Engineer: The target is a DUF669 domain-containing protein from Fusobacterium, possibly a single domain of it. The site spans several strands and neighbouring loops.

Target: MSLADIFKELETTDFTTEKKDFSLKDGEYDGVIEKLEFKTNAKGTQWFSFTVNLIAENKKYFANLFMTEKTAKWNLTKFRDIIKSLTGEALTAEDFMNEVALAQRLNDNVVGKEITLVLETNKNGFQNFKFETDKMPF

Starting nanobody: DVQLVESGGGLVQPGGSLRLSCVASGFYLNNDMMGWVRQAPGKGLEWVSEIILPGDTDYADSVKGRFAISRDNAKNTLYLQMNRLKPEDTAVYYCARGEISSGLLQYAGQGTQVTVSS

Computed backbone of the complex, before any changes:
């Protein structure tokens, strides 16, 4: 293949030498909560999911809190704290008797909230998330 | 907008291999739960595999040991490596994320046909 052939291909395509990495790196991202759902798959795995629209990136991030045997205690604590931070509501054990209804009820109170999505990879390679409501200097 | 696009299907002989790809756009695959389902001719949807976290995978008994699900966040792509294919693996394969509600897949692609035949 000649250089002329290669260059002709460039003229017909939008080729670039920049890295094509679609992953979301650790850092802080401005986002708006689009919705909160409680989801179950065909296997029976359950999780709460915040859909976050990342403003600068113009893409969605799904902030998931899985309720597996290993993760449920930690992730329920995280969910409780997120809801308290966003809405002021202190959840109780009774709220978790119907998680679909809970998510539907809470959804109206969290949709449209602006948050900072904070991503940090731990020593095991797992990228954790936090929501921060940046303190506005008043 | 959220989209999933499957590819990599085709015609293969029994004992052969295929790798299916599912390219996501409009969202980041980072730690999202993803899976594969399939529909054989004249049958309903069958769950095949899922991946939740790195190294946290599961499979239907009919494919366990032959199929391997993985993802590459840098390419925003989910994979299904299918080995030792059998005629009963013939189906349209869909990638999906999230809940299967009322028999509908949430954010499923158009599917890719896998045909295992001599």
């Amino acid at each position: 293949m000649s250089l002329a052939d290669i260059f002709k291909e460039l003229e017909t395509t939008d080729f670039t030498t920049e890295k094509k990495d679609f992953s979301l790196k650790d850092g802080e991202y401005d986002g708006v909560i689009e919705k909160l759902e409680f989801k179950t798959n065909a296997k029976g795995t359950q999780w709460f999911s915040f859909t976050v629209n990342l403003i600068a990136e113009n893409k969605k991030y799904f902030a998931n809190l899985f309720m597996t045997e290993k993760t449920a205690k930690w992730n329920l604590t995280k969910f409780r704290d997120i809801i308290k931070s966003l809405t002021g509501e202190a959840l109780t054990a009774e709220d978790f008797m119907n998680e679909v209804a809970l998510a539907q009820r809470l959804n109206d109170n969290v949709v449209g909230k602006e948050i900072t999505l904070v991503l940090e990879t731990n020593k095991n390679g797992f990228q954790n998330f936090k929501f921060e409501t940046d303190k506005m200097p008043f | 907008d959220v989209q999933l696009v499957e590819s990599g299907g085709g015609l293969v002989q029994p004992g052969g291999s295929l790798r299916l790809s599912c390219v996501a756009s409009g969202f980041y695959l980072n730690n999202d739960m993803m899976g594969w389902v399939r529909q054989a001719p004249g049958k309903g949807l069958e769950w095949v595999s899922e991946i939740i976290l790195p190294g946290d995978t599961d499979y239907a008994d009919s494919v366990k040991g032959r199929f391997a699900i993985s993802r590459d966040n840098a390419k925003n792509t989910l994979y299904l490596q299918m080995n030792r294919l059998k005629p009963e693996d013939t189906a349209v394969y869909y990638c999906a994320r999230g809940e299967i509600s009322s028999g509908l897949l949430q954010y499923a692609g158009q599917g890719t046909q896998v045909t295992v035949s001599s």

How do they meet?

Analyst: All structures and outcomes here are computed from models of the interface, not measured. Numbering is sequential along each chain, not an antibody scheme. Binder residues 26 to 32 lie along target Lys60, Phe62, Asn64 and Gln127. Binder Met33 meets target Trp47 and Phe66, while binder Glu50 and Asp58 pair with target Lys43.

Engineer: The first trial changes binder Asn30 to Ile. What happens?

Analyst: Asn30 hydrogen-bonds to target Gln127 and the backbone of target Leu24. The variant ranks far lower, with no reliable pose. Isoleucine's side chain cannot make those bonds, which probably explains it.

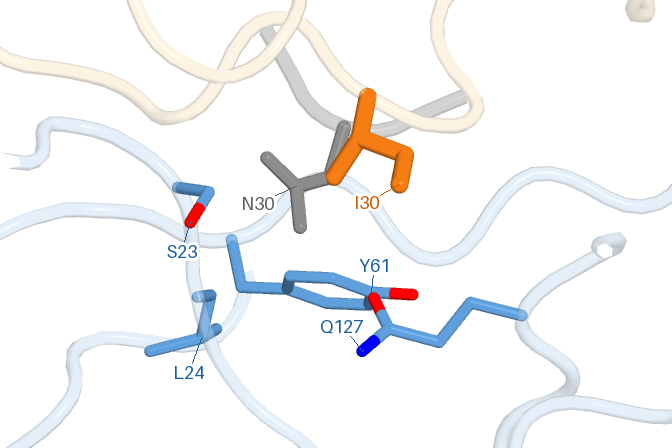
Asn30 to Ile, with the old side chain gray, the new one orange, and target Ser23, Leu24, Tyr61 and Gln127 blue. Only one of the repeated predictions is pictured each time, with dashes for its possible hydrogen bonds; the text follows the consensus of the predictions, so the two can differ.

Engineer: What about Leu53 to Met with Gly98 to Tyr?

Analyst: Leu53 rests on target Phe126, and Gly98 grazes target Lys39, Asn41 and Trp47. Predicted binding is much weaker, and the pose is uncertain. Tyrosine may be too bulky there, though neither substitution is isolated.

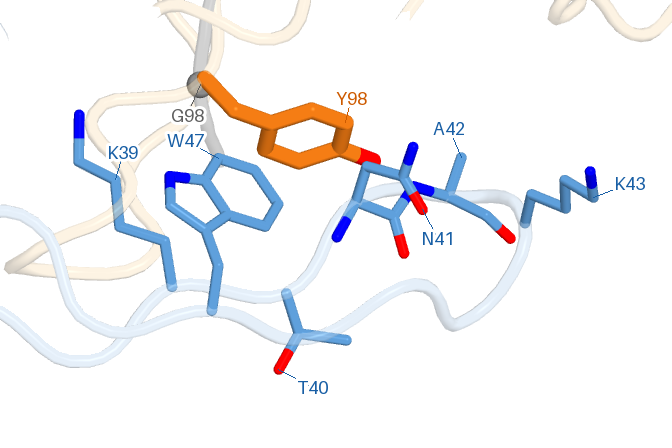
Gly98 to Tyr, overlaid on the earlier pose near target Lys39, Asn41 and Trp47.

Engineer: And Asp32 to Val with Gly98 to Leu?

Analyst: Asp32 touches target Phe62 and hydrogen-bonds to target Asn64, while Gly98 has only those glancing contacts. This ranks far lower, without a dependable pose. A lost hydrogen bond or crowding at 98 could be responsible.

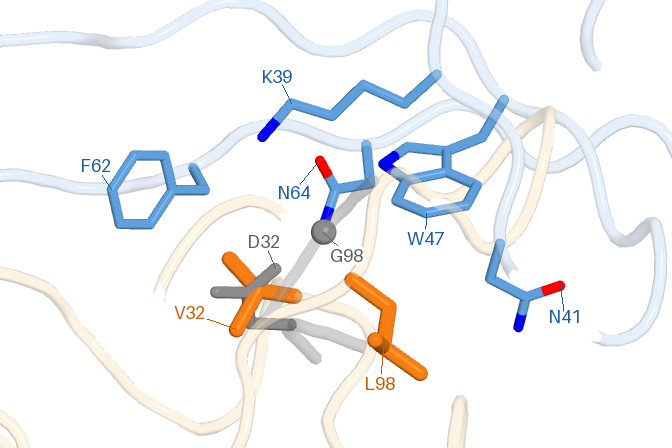
Asp32 to Val and Gly98 to Leu, overlaid on the earlier pose near target Trp47, Phe62 and Asn64.

Engineer: Leu29 to Ile with Gly103 to Leu?

Analyst: Neither original residue steadily touches the target. The pair is predicted to bind better and becomes the current lead. The new residues make no steady contact either, but binder Glu99 now meets target Trp47, and binder Ser101 and Ser102 hydrogen-bond to target Ala42's backbone. Some contacts disappear, including binder Glu50's salt bridge to target Lys43. An indirect shift in loop shape is plausible, from either substitution.

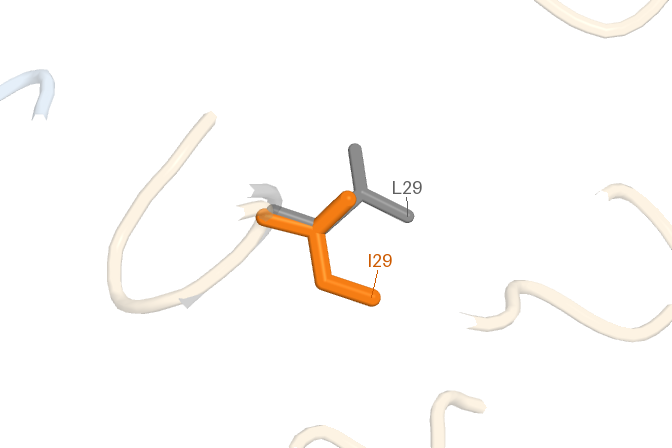
Leu29 to Ile, with no target residue near enough to draw.

Engineer: How does Met33 to Val fare?

Analyst: Met33 lies against target Trp47 and Phe66. The variant ranks higher and is carried forward. Valine keeps both contacts, while binder Ile52 gains target Thr45 and binder Leu53 gains target Phe66. The shorter side chain may let its neighbours settle closer.

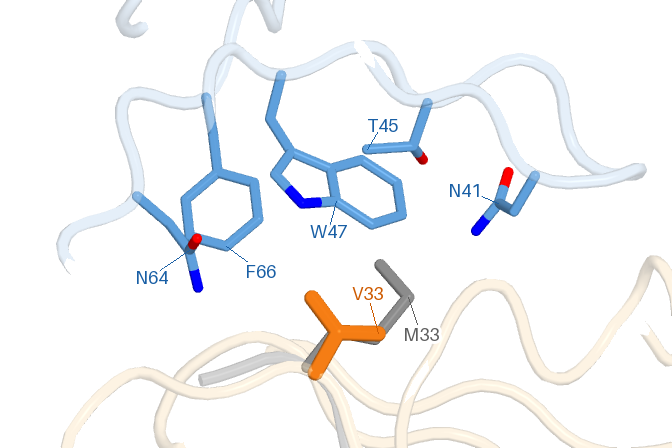
Met33 to Val beside target Thr45, Trp47 and Phe66.

Engineer: Tyr28 to Glu with Pro54 to Trp?

Analyst: Tyr28 nestles among target Leu24, Leu54, Glu57 and Lys59, with a backbone hydrogen bond to target Lys60. Binder Pro54 touches target Phe126. The result is far inferior by the score and has no trustworthy pose. Glutamate may suit those leucines and Glu57 poorly, or tryptophan may not fit.

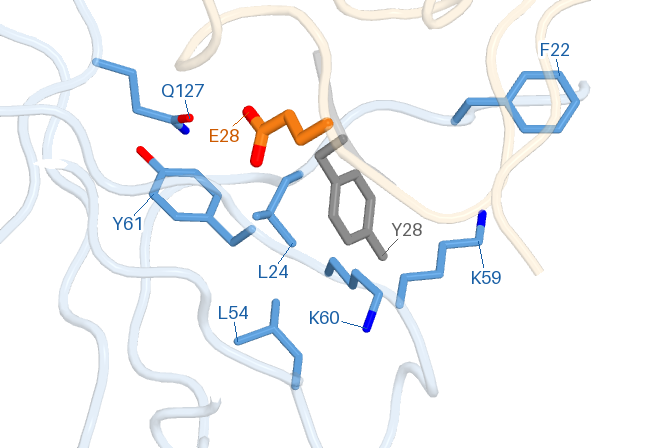
Tyr28 to Glu, overlaid on the earlier pose near target Leu24, Leu54 and Lys59.

Engineer: Tyr28 to Asn with Val33 to His?

Analyst: Tyr28 occupies that same patch, and Val33 contacts target Trp47 and Phe66. This is predicted to bind much worse, with no clear placement. Both substitutions put polar groups against hydrophobic surfaces, so either might be responsible.

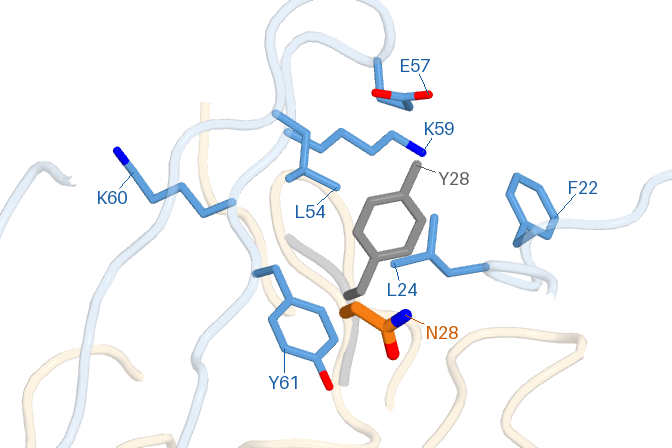
Tyr28 to Asn, overlaid on the earlier pose near target Leu24, Leu54, Glu57 and Lys59.

Engineer: What does Leu53 to Gly do?

Analyst: Leu53 leans on target Phe66. The ranking is essentially unchanged, so the current lead keeps leucine. Glycine only brushes Phe66, suggesting that this side chain is dispensable.

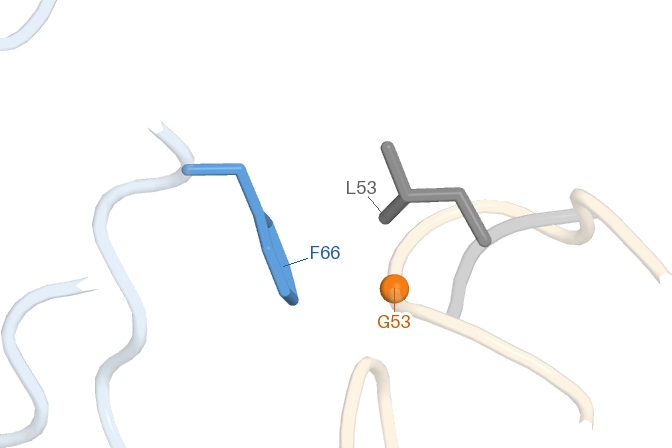
Leu53 to Gly beside target Phe66.

Engineer: Pro54 to Val with Ser101 to Trp?

Analyst: Pro54 meets target Phe126, and Ser101 bonds to target Ala42's backbone. The pair ranks far lower. Valine has no steady contact, while tryptophan lies against target Asn41 and Ala42. Binder Ser102 loses its Ala42 bond, and binder Glu99 leaves target Thr40 and Trp47. The new packing apparently cannot offset the losses in both loops.

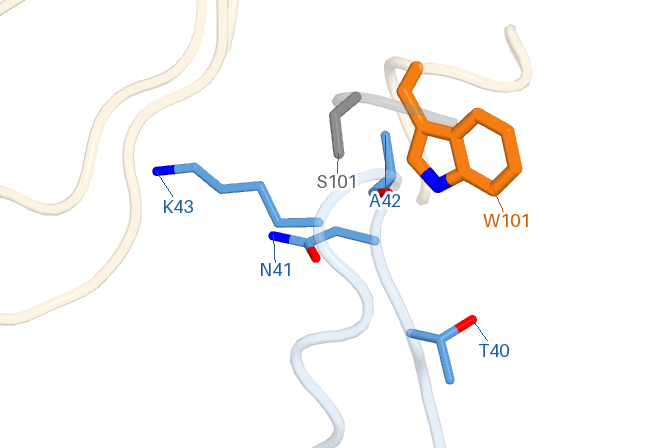
Ser101 to Trp near target Thr40, Asn41, Ala42 and Lys43.

Engineer: Val33 to Phe with Ser102 to Ala?

Analyst: Val33 sits against target Trp47 and Phe66, and Ser102 bonds to target Ala42's backbone. Much weaker binding is predicted, and no reliable pose emerges. Crowding at 33 and the missing hydroxyl at 102 are both possible causes.

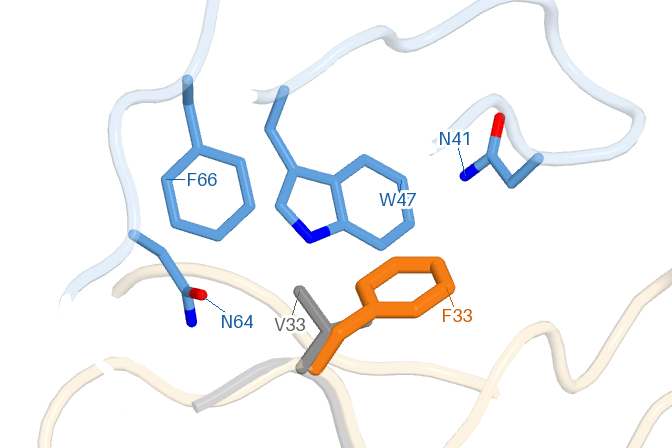
Val33 to Phe near target Asn41, Trp47, Asn64 and Phe66.

Engineer: How about Asp58 to Glu with Ser101 to Thr?

Analyst: Asp58 forms a salt bridge with target Lys43, and Ser101 has its bond to target Ala42. This trial ranks lower. Glutamate touches Lys43 without the bridge, threonine has no steady contact, and binder Glu99 and Ser102 again lose their contacts with target Thr40, Trp47 and Ala42. Even conservative substitutions seem to upset the geometry here.

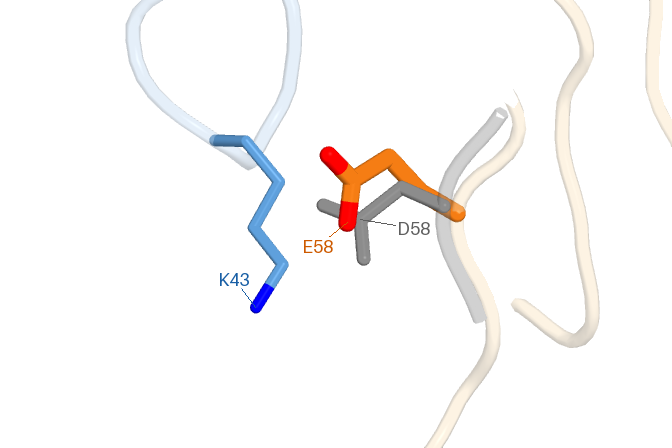
Asp58 to Glu beside target Lys43.

Engineer: Pro54 to Met?

Analyst: Pro54 rests against target Phe126. The variant is predicted to bind worse. Methionine loses that contact and merely skims target Gly125. Proline's rigid ring probably suits the aromatic surface and may also steady the loop.

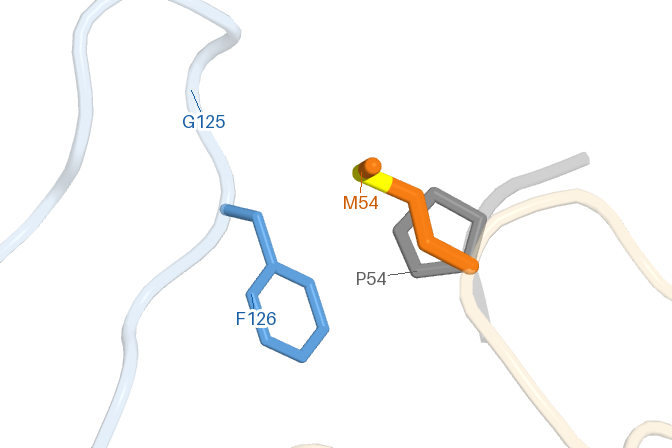
Pro54 to Met near target Gly125 and Phe126.

Engineer: Ile29 back to Leu, with Val33 to Leu?

Analyst: Ile29 has no steady target contact, whereas Val33 touches target Trp47 and Phe66. By the score, this is far inferior. Leu33 keeps both partners, and Leu29 has none. Binder Asn73 gains a backbone bond to target Ser23, but binder Ile52 loses target Thr45 and binder Glu99 loses target Trp47. Like methionine, leucine at 33 may hold its neighbours away, although the reversion could also matter.

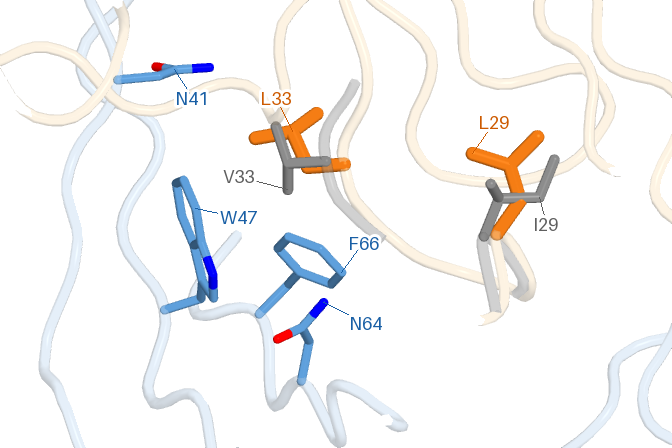
Val33 to Leu and Ile29 to Leu, with target Asn41, Trp47, Asn64 and Phe66.

Engineer: Asp32 to Pro with Glu50 to Arg?

Analyst: Asp32 contacts target Phe62, and Glu50 touches and hydrogen-bonds to target Asn41. The variant ranks far lower and cannot be placed with confidence. Proline may distort the backbone, or arginine may be repelled by nearby target Lys43.

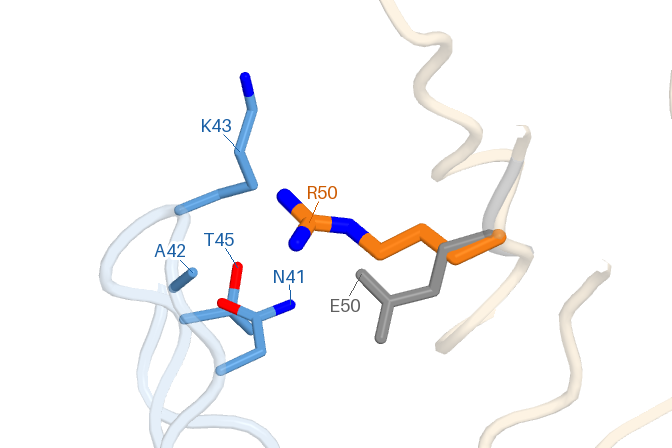
Glu50 to Arg, overlaid on the earlier pose near target Asn41, Lys43 and Thr45.

Engineer: Leu53 to Gly with Leu104 to Lys?

Analyst: Leu53 touches target Phe66, while Leu104 has no steady partner on the target. The pair is predicted to bind more tightly and becomes the current lead. Gly53 grazes Phe66 and Lys104 makes no steady contact, but binder Tyr107 now reaches target Phe62. Since Gly53 alone makes little difference, Lys104 probably supplies the gain, alone or together with it. Its own contacts do not explain how.

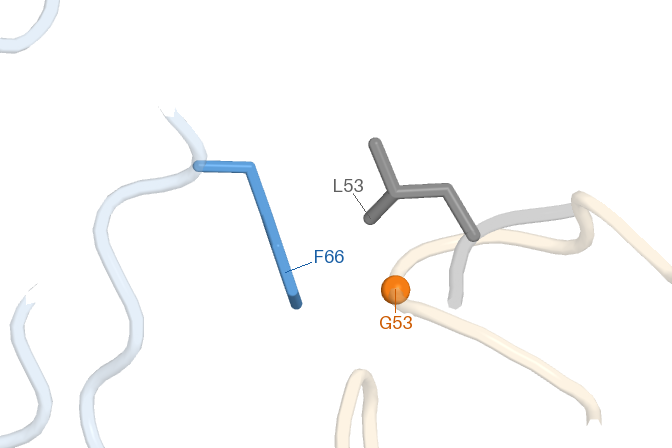
Leu53 to Gly next to target Phe66.

Engineer: Which design is best overall?

Analyst: That one, which ranks far higher than the start and has a confidently predicted interface. It carries Leu29 to Ile, Met33 to Val, Leu53 to Gly, Gly103 to Leu and Leu104 to Lys.

Final nanobody: DVQLVESGGGLVQPGGSLRLSCVASGFYINNDVMGWVRQAPGKGLEWVSEIIGPGDTDYADSVKGRFAISRDNAKNTLYLQMNRLKPEDTAVYYCARGEISSLKLQYAGQGTQVTVSS

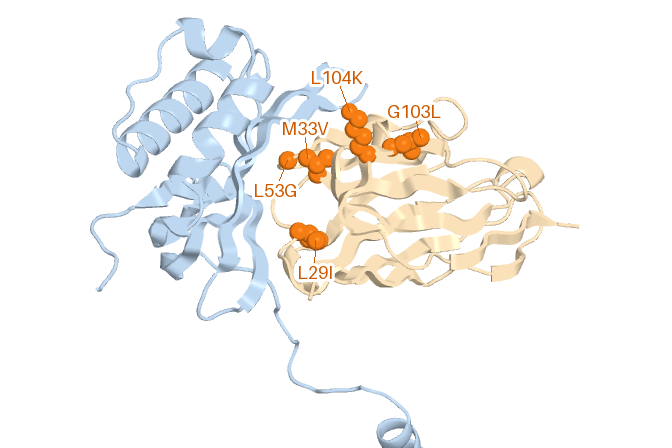
The final complex, with the target pale blue, the binder pale orange and the changed side chains as orange spheres.

Engineer: So what does this target want from a binder?

Analyst: For packing, the predictions favor aromatic Tyr28 against target Leu24 and Leu54, compact hydrophobic Val33 against target Trp47 and Phe66, and Pro54 against target Phe126. For polar contacts, they favor Asn30 at target Gln127, Asp32 at target Asn64, acidic Glu50 and Asp58 at target Asn41 and Lys43, and small serines at 101 and 102 along target Ala42's backbone.

Binder position 53 needs no side chain, and substitutions without direct contacts, as at 29, 103 and 104, can accompany gains. The predictions argue against isoleucine at 30 and methionine at 54. More tentatively, because the evidence comes from paired substitutions, they argue against bulk at 33, 98 or 101, losing the ring at 28, and positive charge at 50.